Biochemist: A methionine sits amid the charged and polar side chains of this site on soluble cytochrome b562, from Escherichia coli. What does a minibinder put against such a surface?

The target reads: MAEELDESMQVLARNMSVLQSSMDKKELLEALDRMDDAVDESMKRLPESISPADEEGKNDYIKELQKLEKEIMLAKQKVLSGQLSDIPDSVNKMNKIRVEGHDKFR

The starting binder, 72 residues long, reads: MSRRERLKRIIRALYREVKRTFSSLMEEVSEAARRNPGDEEVQDALEAIAERVADTNRAMKAILLKLERALE

Here is the predicted structure of the unmutated complex.
């Protein structure tokens, strides 16, 4: 549903803010888990801008979310390994993907 | 419960298992990285493994999503 997709995108935005502001490993891991859950939920729903008959649009949407999930998992590995100085780069990559997706699938 | 509903439940359970399994694999990669600080060769190998783990998680989830959509 459109309401649930908007909520998932808001969850992504709020937790990306946590990734930018926190130096606490536990907080970072929890934020990354919430973002991963939000991406999983987003993949189950189509934005209203994509017709159910538009297979190319659906595939493009899923591919963007898959790029985002990959970066979330890689960031989680960095946090778990103690490489917190690398997290700002991870956030930059995630934010680029999110902005591109937002512009494409408004 | 219908056959279609049983299959949907199995696919959702597999999705949860993929998520758990690959999260656990990434924890193991991170543990190895912590145990080998300063070893550039090991760190490079673990980074490559982390990339592969993330890609495989994504690929398996994509297959399960495709199957779930086919049952709707």
């Amino acid at each position: 549903m459109a309401e649930e997709l908007d909520e998932s995108m808001q969850v992504l935005a709020r937790n990306m803010s946590v990734l930018q502001s926190s130096m606490d490993k536990k907080e970072l891991l929890e934020a990354l888990d919430r973002m991963d859950d939000a991406v999983d939920e987003s993949m189950k729903r189509l934005p209203e801008s994509i017709s159910p008959a538009d297979e190319e649009g659906k595939n493009d949407y899923i591919k963007e979310l898959q790029k985002l999930e990959k970066e979330i998992m890689l960031a989680k590995q960095k946090v778990l390994s103690g490489q917190l100085s690398d997290i700002p780069d991870s956030v930059n990559k995630m934010n680029k993907i999110r902005v591109e997706g937002h512009d494409k699938f408004r | 419960m219908s056959r279609r509903e049983r299959l949907k439940r199995i696919i959702r359970a597999l999705y949860r298992e993929v998520k758990r399994t690959f999260s656990s694999l990434m924890e193991e990669v991170s543990e190895a990285a912590r145990r080998n600080p300063g070893d550039e060769e090991v760190q490079d190998a673990l980074e490559a493994i982390a990339e592969r783990v993330a890609d495989t998680n994504r690929a398996m989830k994509a297959i399960l999503l495709k199957l779930e959509r086919a049952l709707e």

Structural biologist: Two helices, which both touch that methionine, the target's Met73. All structures and binding outcomes here are computed predictions, with no assay behind them. Each variant is made from the template, meaning the best design so far.

Biochemist: Take Arg58→Val, in the binder's second helix. The arginine rests against target Gln66. What happens?

Structural biologist: The predicted effect is strongly positive, and this variant becomes the template. Valine keeps Gln66 and also meets the target's Glu69 and Lys70. A compact, nonpolar side chain probably fits better here, and removing a positive charge near Lys70 may help.

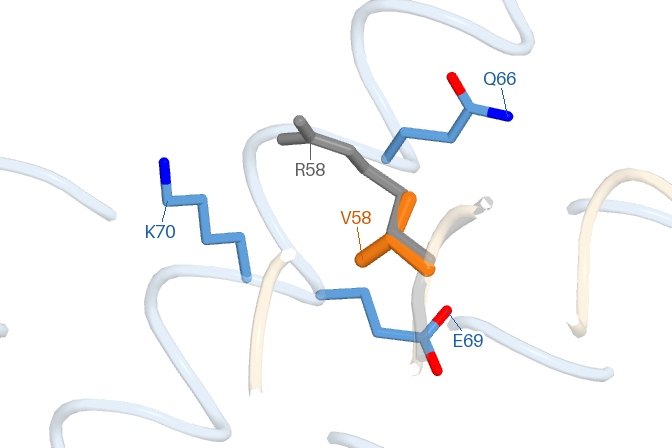
Arg58→Val, with the old side chain in gray, the new one in orange, and target Gln66, Glu69 and Lys70 in blue. In every panel, a dashed line is a polar contact in that particular model; a bond that most other predictions lack is treated as absent in the text.

Biochemist: What about Glu27→Phe, in the first helix, where the glutamate only grazes target Leu80?

Structural biologist: The predicted effect is neutral, so the template stays. The ring settles against Leu80, but binder Ser23 loses its hydrogen bond to target Lys76, and binder Arg34 its packing with target Ser81. Gain and losses may cancel.

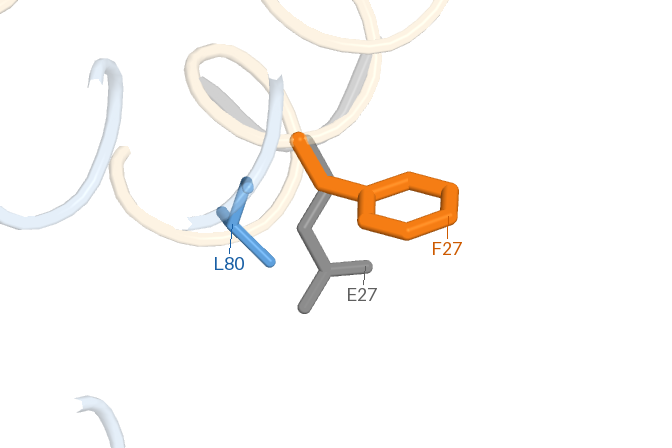
Glu27→Phe beside the target's Leu80.

Biochemist: Binder Lys61, in the second helix, forms salt bridges with target Asp36, Asp40 and Glu69. How does Lys61→Tyr fare?

Structural biologist: It has a large negative predicted effect. Tyrosine still leans on Glu69, but all those bridges go, as do binder Tyr15's contacts with Asp40 and the binder's Ser23 hydrogen bond. A new bond from binder Gln43 to target Gln83 doesn't compensate. This acidic cluster seems to need a positive partner.

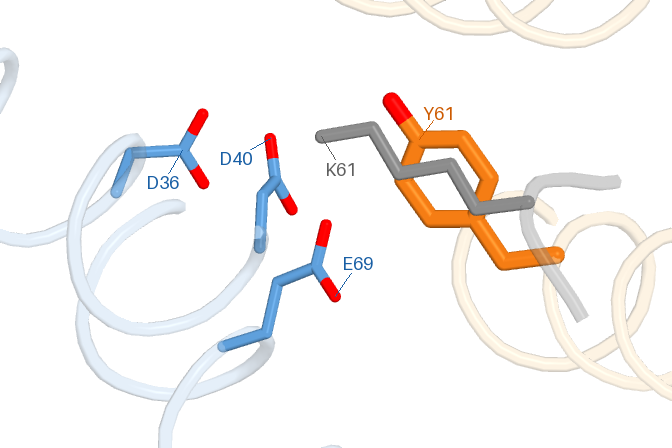
Lys61→Tyr with target Asp36, Asp40 and Glu69.

Biochemist: And Thr56→Glu? That second-helix threonine has no lasting contact with the target.

Structural biologist: The prediction is essentially unchanged, and threonine stays. Glutamate finds no partner on the target either, which is presumably why the added charge matters little.

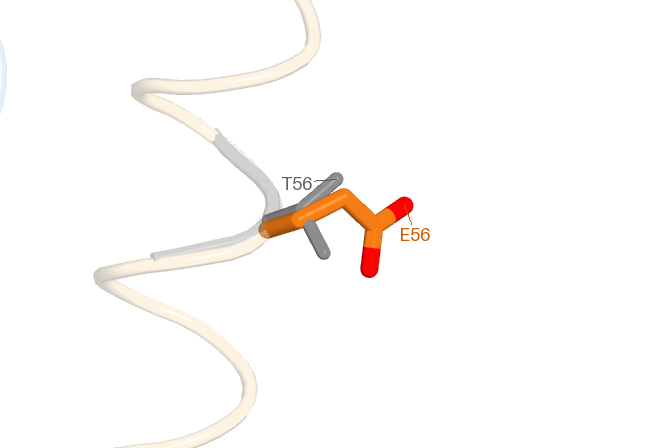
Thr56→Glu, with no target residue near enough to draw.

Biochemist: Met26→Phe changes a first-helix residue that lies against target Met73 and Gln77. What follows?

Structural biologist: The predicted effect is strongly negative. Phenylalanine holds on to Met73 but loses Gln77. Both side chains are hydrophobic, so shape is the likely issue: flexible methionine can bend to meet both neighbours where a rigid ring cannot.

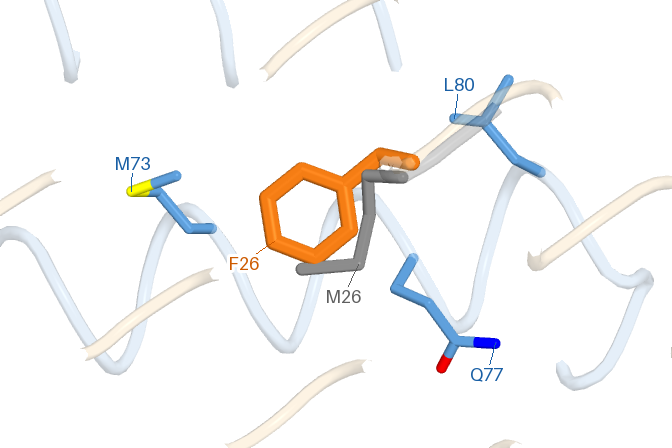
Met26→Phe among target Met73, Gln77 and Leu80.

Biochemist: Binder Ala54 nestles against target Met73 and Leu74 from the second helix. What does Ala54→Met do?

Structural biologist: Its predicted effect is negative by a wide margin. Methionine touches the same pair, but binder Met26 loses target Met73, and binder Ser30 and Ala50 lose their contacts with target Gln77. The extra bulk probably props the helices apart.

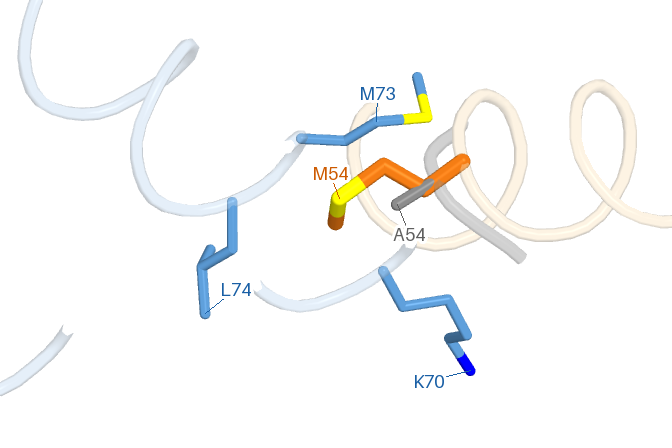
Ala54→Met facing target Lys70, Met73 and Leu74.

Biochemist: In the first helix, binder Lys19 makes salt bridges to target Asp36, Asp37 and Asp40. What comes of Lys19→Phe?

Structural biologist: A negative predicted effect. The ring rests on Asp36, but the bridges are gone. Nonpolar contact appears to be a poor substitute for charge pairing on so acidic a patch.

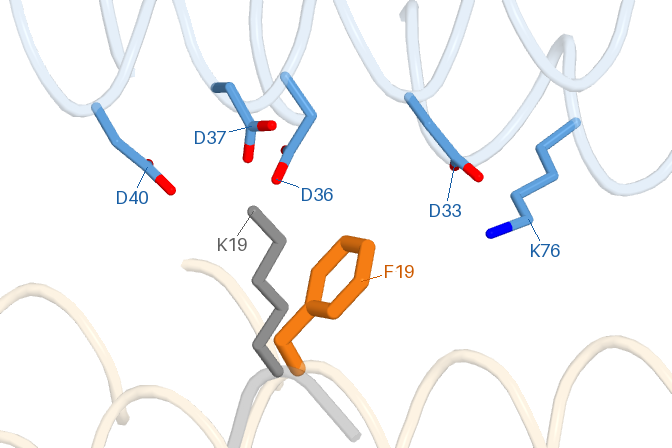
Lys19→Phe with target Asp33, Asp36, Asp37, Asp40 and Lys76.

Biochemist: How about Lys8→Arg, earlier in that helix, where the lysine has no stable target contact?

Structural biologist: This mutation is neutral in the prediction and isn't kept. Arginine preserves the charge and likewise doesn't engage the target, so the interface probably sees little difference.

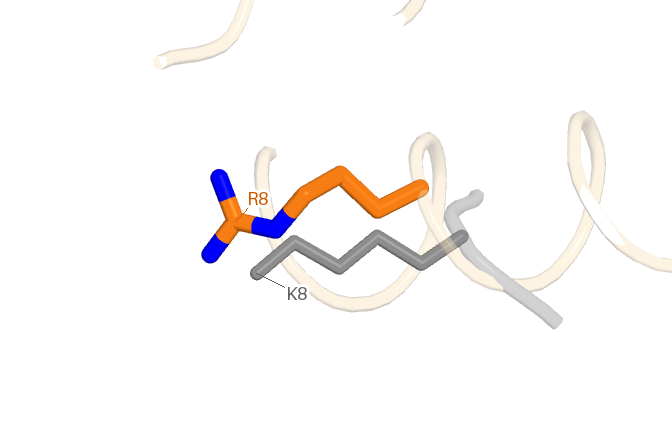
Lys8→Arg, with no target residue within drawing range.

Biochemist: Glu51→Val replaces a second-helix glutamate that lies along target Lys70 and forms a salt bridge with it. The result?

Structural biologist: No appreciable predicted effect, and the template keeps glutamate. Valine only brushes the target's Lys70 and Leu74. That bridge seems dispensable, perhaps because an exposed ion pair gains little over contact with water.

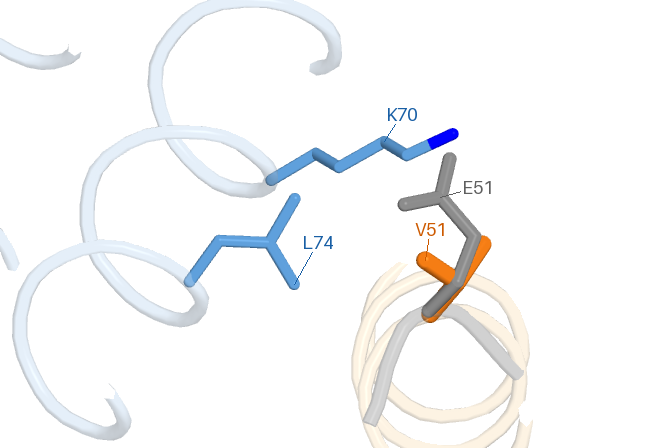
Glu51→Val near target Lys70 and Leu74.

Biochemist: Next door, binder Ala50 sits against target Gln77. What about Ala50→Glu?

Structural biologist: The predicted effect is large and negative. Glutamate keeps the contact and even adds a hydrogen bond to Gln77, so the contacts don't explain it. One possibility is the cost of confining a larger, charged group in a tight space.

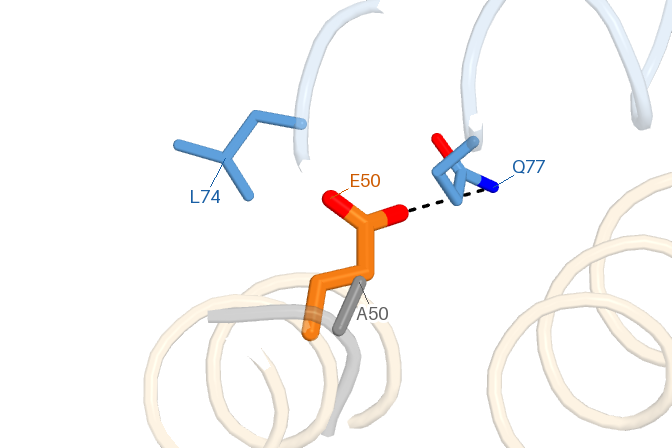
Ala50→Glu alongside target Leu74 and Gln77.

Biochemist: Binder Ser30, in the first helix, hydrogen-bonds to the backbone of target Gln77 and touches Leu80 and Ser81 there. How does Ser30→Leu turn out?

Structural biologist: Strongly negative, by the prediction. Leucine still meets Leu80 and Ser81, but its side chain cannot make the hydrogen bond, and binder Arg34 comes away from Ser81. Serine's hydroxyl and small size may both count.

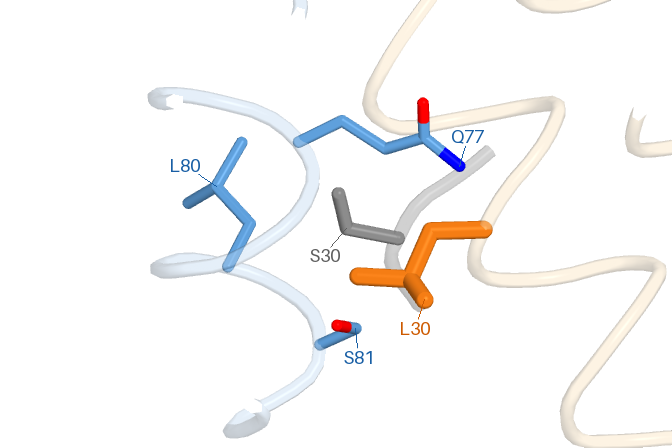
Ser30→Leu with target Gln77, Leu80 and Ser81.

Biochemist: And Asn57→Val, where the second-helix asparagine leans on target Met73?

Structural biologist: Here the predicted effect is negative. Valine also touches Met73, while binder Asp55 loses its packing against target Lys70. The cause is unclear, though valine branches close to the backbone and may sit awkwardly at this point in the helix.

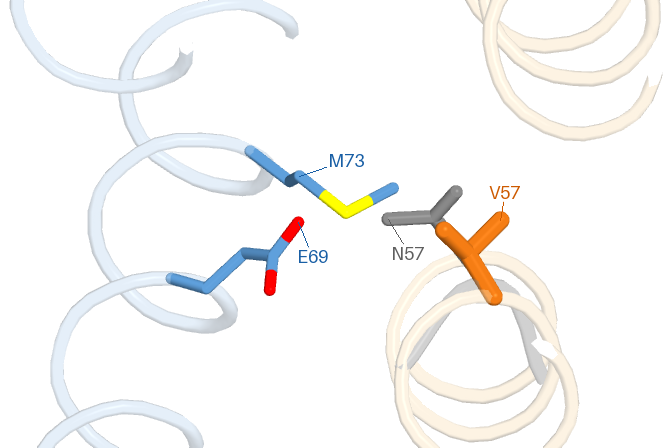
Asn57→Val next to target Glu69 and Met73.

Biochemist: What does Lys19→His do to the binder position that bridges the target's three aspartates?

Structural biologist: It gives a negative predicted effect. Histidine only skims target Asp36 and Glu69. Binder Tyr15, Ser23 and Lys61 each lose an interaction, although binder Val29 and Gln43 gain contact. Being shorter and mostly uncharged at neutral pH, histidine probably cannot stand in for lysine.

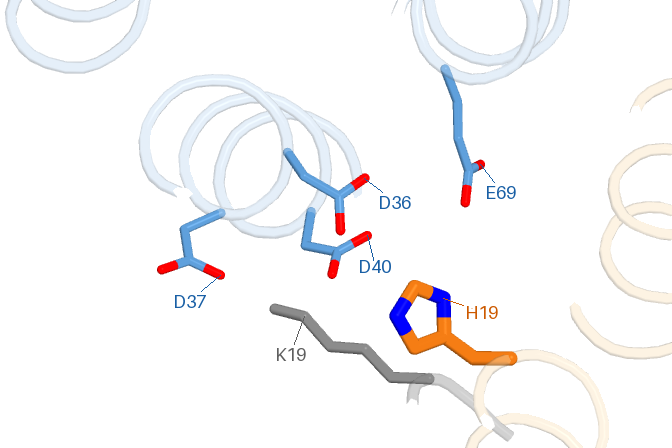
Lys19→His with target Asp36, Asp37, Asp40 and Glu69.

Biochemist: Then Lys61→Arg, at the lysine paired with target Asp36, Asp40 and Glu69?

Structural biologist: The predicted effect is positive, so Arg61 joins Val58 in the template. Arginine keeps the same salt bridges and still lies against Glu69, so the contacts alone don't account for the gain. Its broad guanidinium group may span the carboxylates with better geometry, while supplying the charge tyrosine lacks.

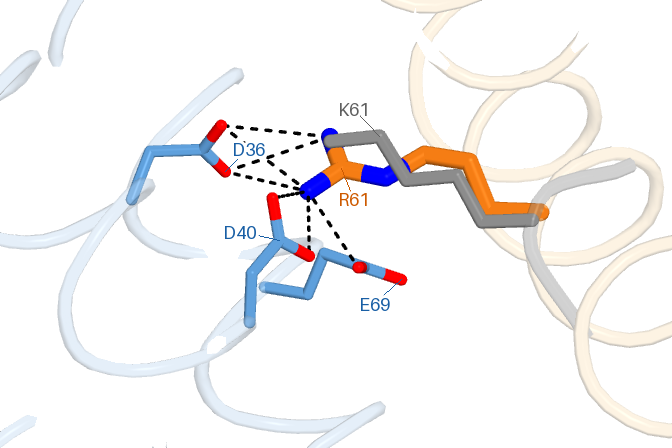
Lys61→Arg facing target Asp36, Asp40 and Glu69.

Biochemist: Its binder neighbour Ala62 makes only glancing contact with target Gln66. What does Ala62→Leu bring?

Structural biologist: A neutral predicted effect, and alanine stays. Leucine makes fuller contact with Gln66, but covering more of this polar side chain apparently adds little.

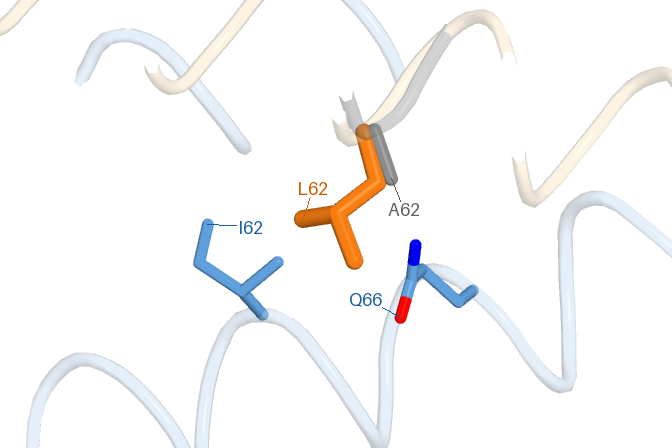
Ala62→Leu beside target Ile62 and Gln66.

Biochemist: Consider Ser30→Lys. The serine bonds to the target's Gln77 backbone and sits against its Leu80 and Ser81.

Structural biologist: That comes out strongly negative in the prediction. Lysine retains the packing but loses the bond and brings a positive charge near target Lys25. Binder Arg34 leaves both Lys25 and Ser81. Repulsion may contribute, but uncharged leucine also fares badly, so added bulk and the missing hydroxyl are the likelier shared causes.

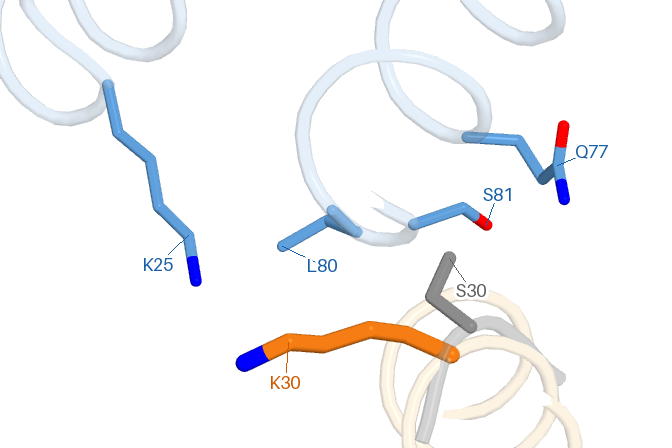
Ser30→Lys among target Lys25, Gln77, Leu80 and Ser81.

Biochemist: In the current template, binder Glu27 rests on target Leu80. What about Glu27→Ile?

Structural biologist: The predicted effect is negligible, leaving the template as it is. Isoleucine also rests on Leu80, and binder Glu51 gains packing with target Lys70. As with phenylalanine, a more hydrophobic residue here seems to offer no advantage.

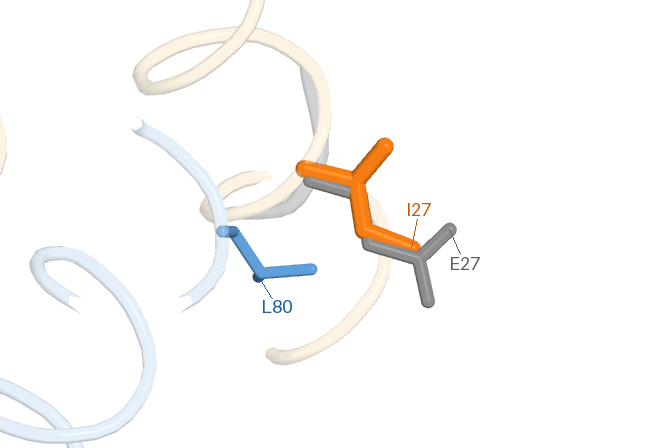
Glu27→Ile next to the target's Leu80.

Biochemist: And Lys19→Gly, at the lysine that pairs with target Asp36, Asp37 and Asp40?

Structural biologist: The predicted effect is heavily negative. Glycine makes no sustained target contact. Binder Ser23 loses its bond to target Lys76, and binder Glu27 and Arg61 lose packing with target Leu80 and Glu69, respectively. All three replacements remove the charge; glycine may cost most because it also leaves a gap and tends to destabilize helices.

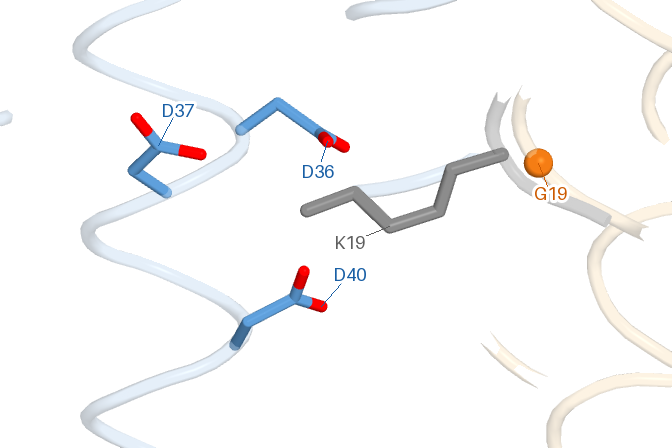
Lys19→Gly opposite target Asp36, Asp37 and Asp40.

Biochemist: Which design is best overall?

Structural biologist: The one carrying Arg58→Val/Lys61→Arg. Relative to the start, the predicted effect is strongly positive, and the interface is modelled with confidence.

Its sequence is: MSRRERLKRIIRALYREVKRTFSSLMEEVSEAARRNPGDEEVQDALEAIAERVADTNVAMRAILLKLERALE

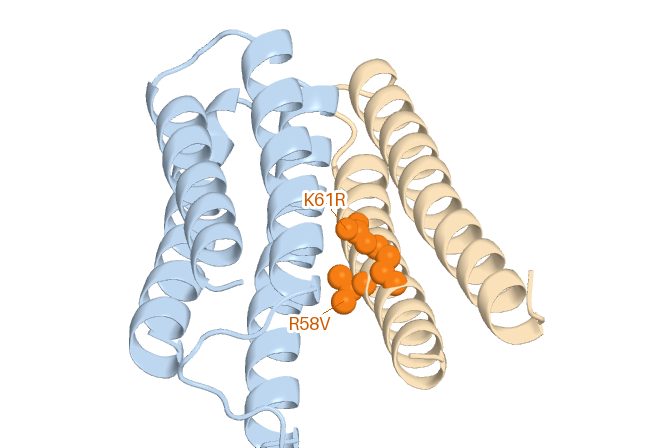
The final complex, with the target in pale blue, the binder in pale orange, and binder Val58 and Arg61 as orange spheres.

Biochemist: So what does this target want from a binder?

Structural biologist: The predictions favor long, positive side chains facing the target's acidic cluster of Asp36, Asp37, Asp40 and Glu69: lysine at binder position 19, and arginine over lysine at 61. They favor compact valine at 58, against target Gln66, Glu69 and Lys70. Around target Met73 and Gln77, they favor a close fit, with flexible Met26, small Ala50 and Ala54, and Asn57 on the binder, plus its Ser30 bonding to the target backbone.

On the binder, they argue against removing the charge at 19 or 61, enlarging 30, 50 or 54, and placing phenylalanine at 26 or valine at 57. Positions 8, 27, 51, 56 and 62 tolerate the mutations tried without benefiting, so an extra contact alone is no promise of tighter predicted binding.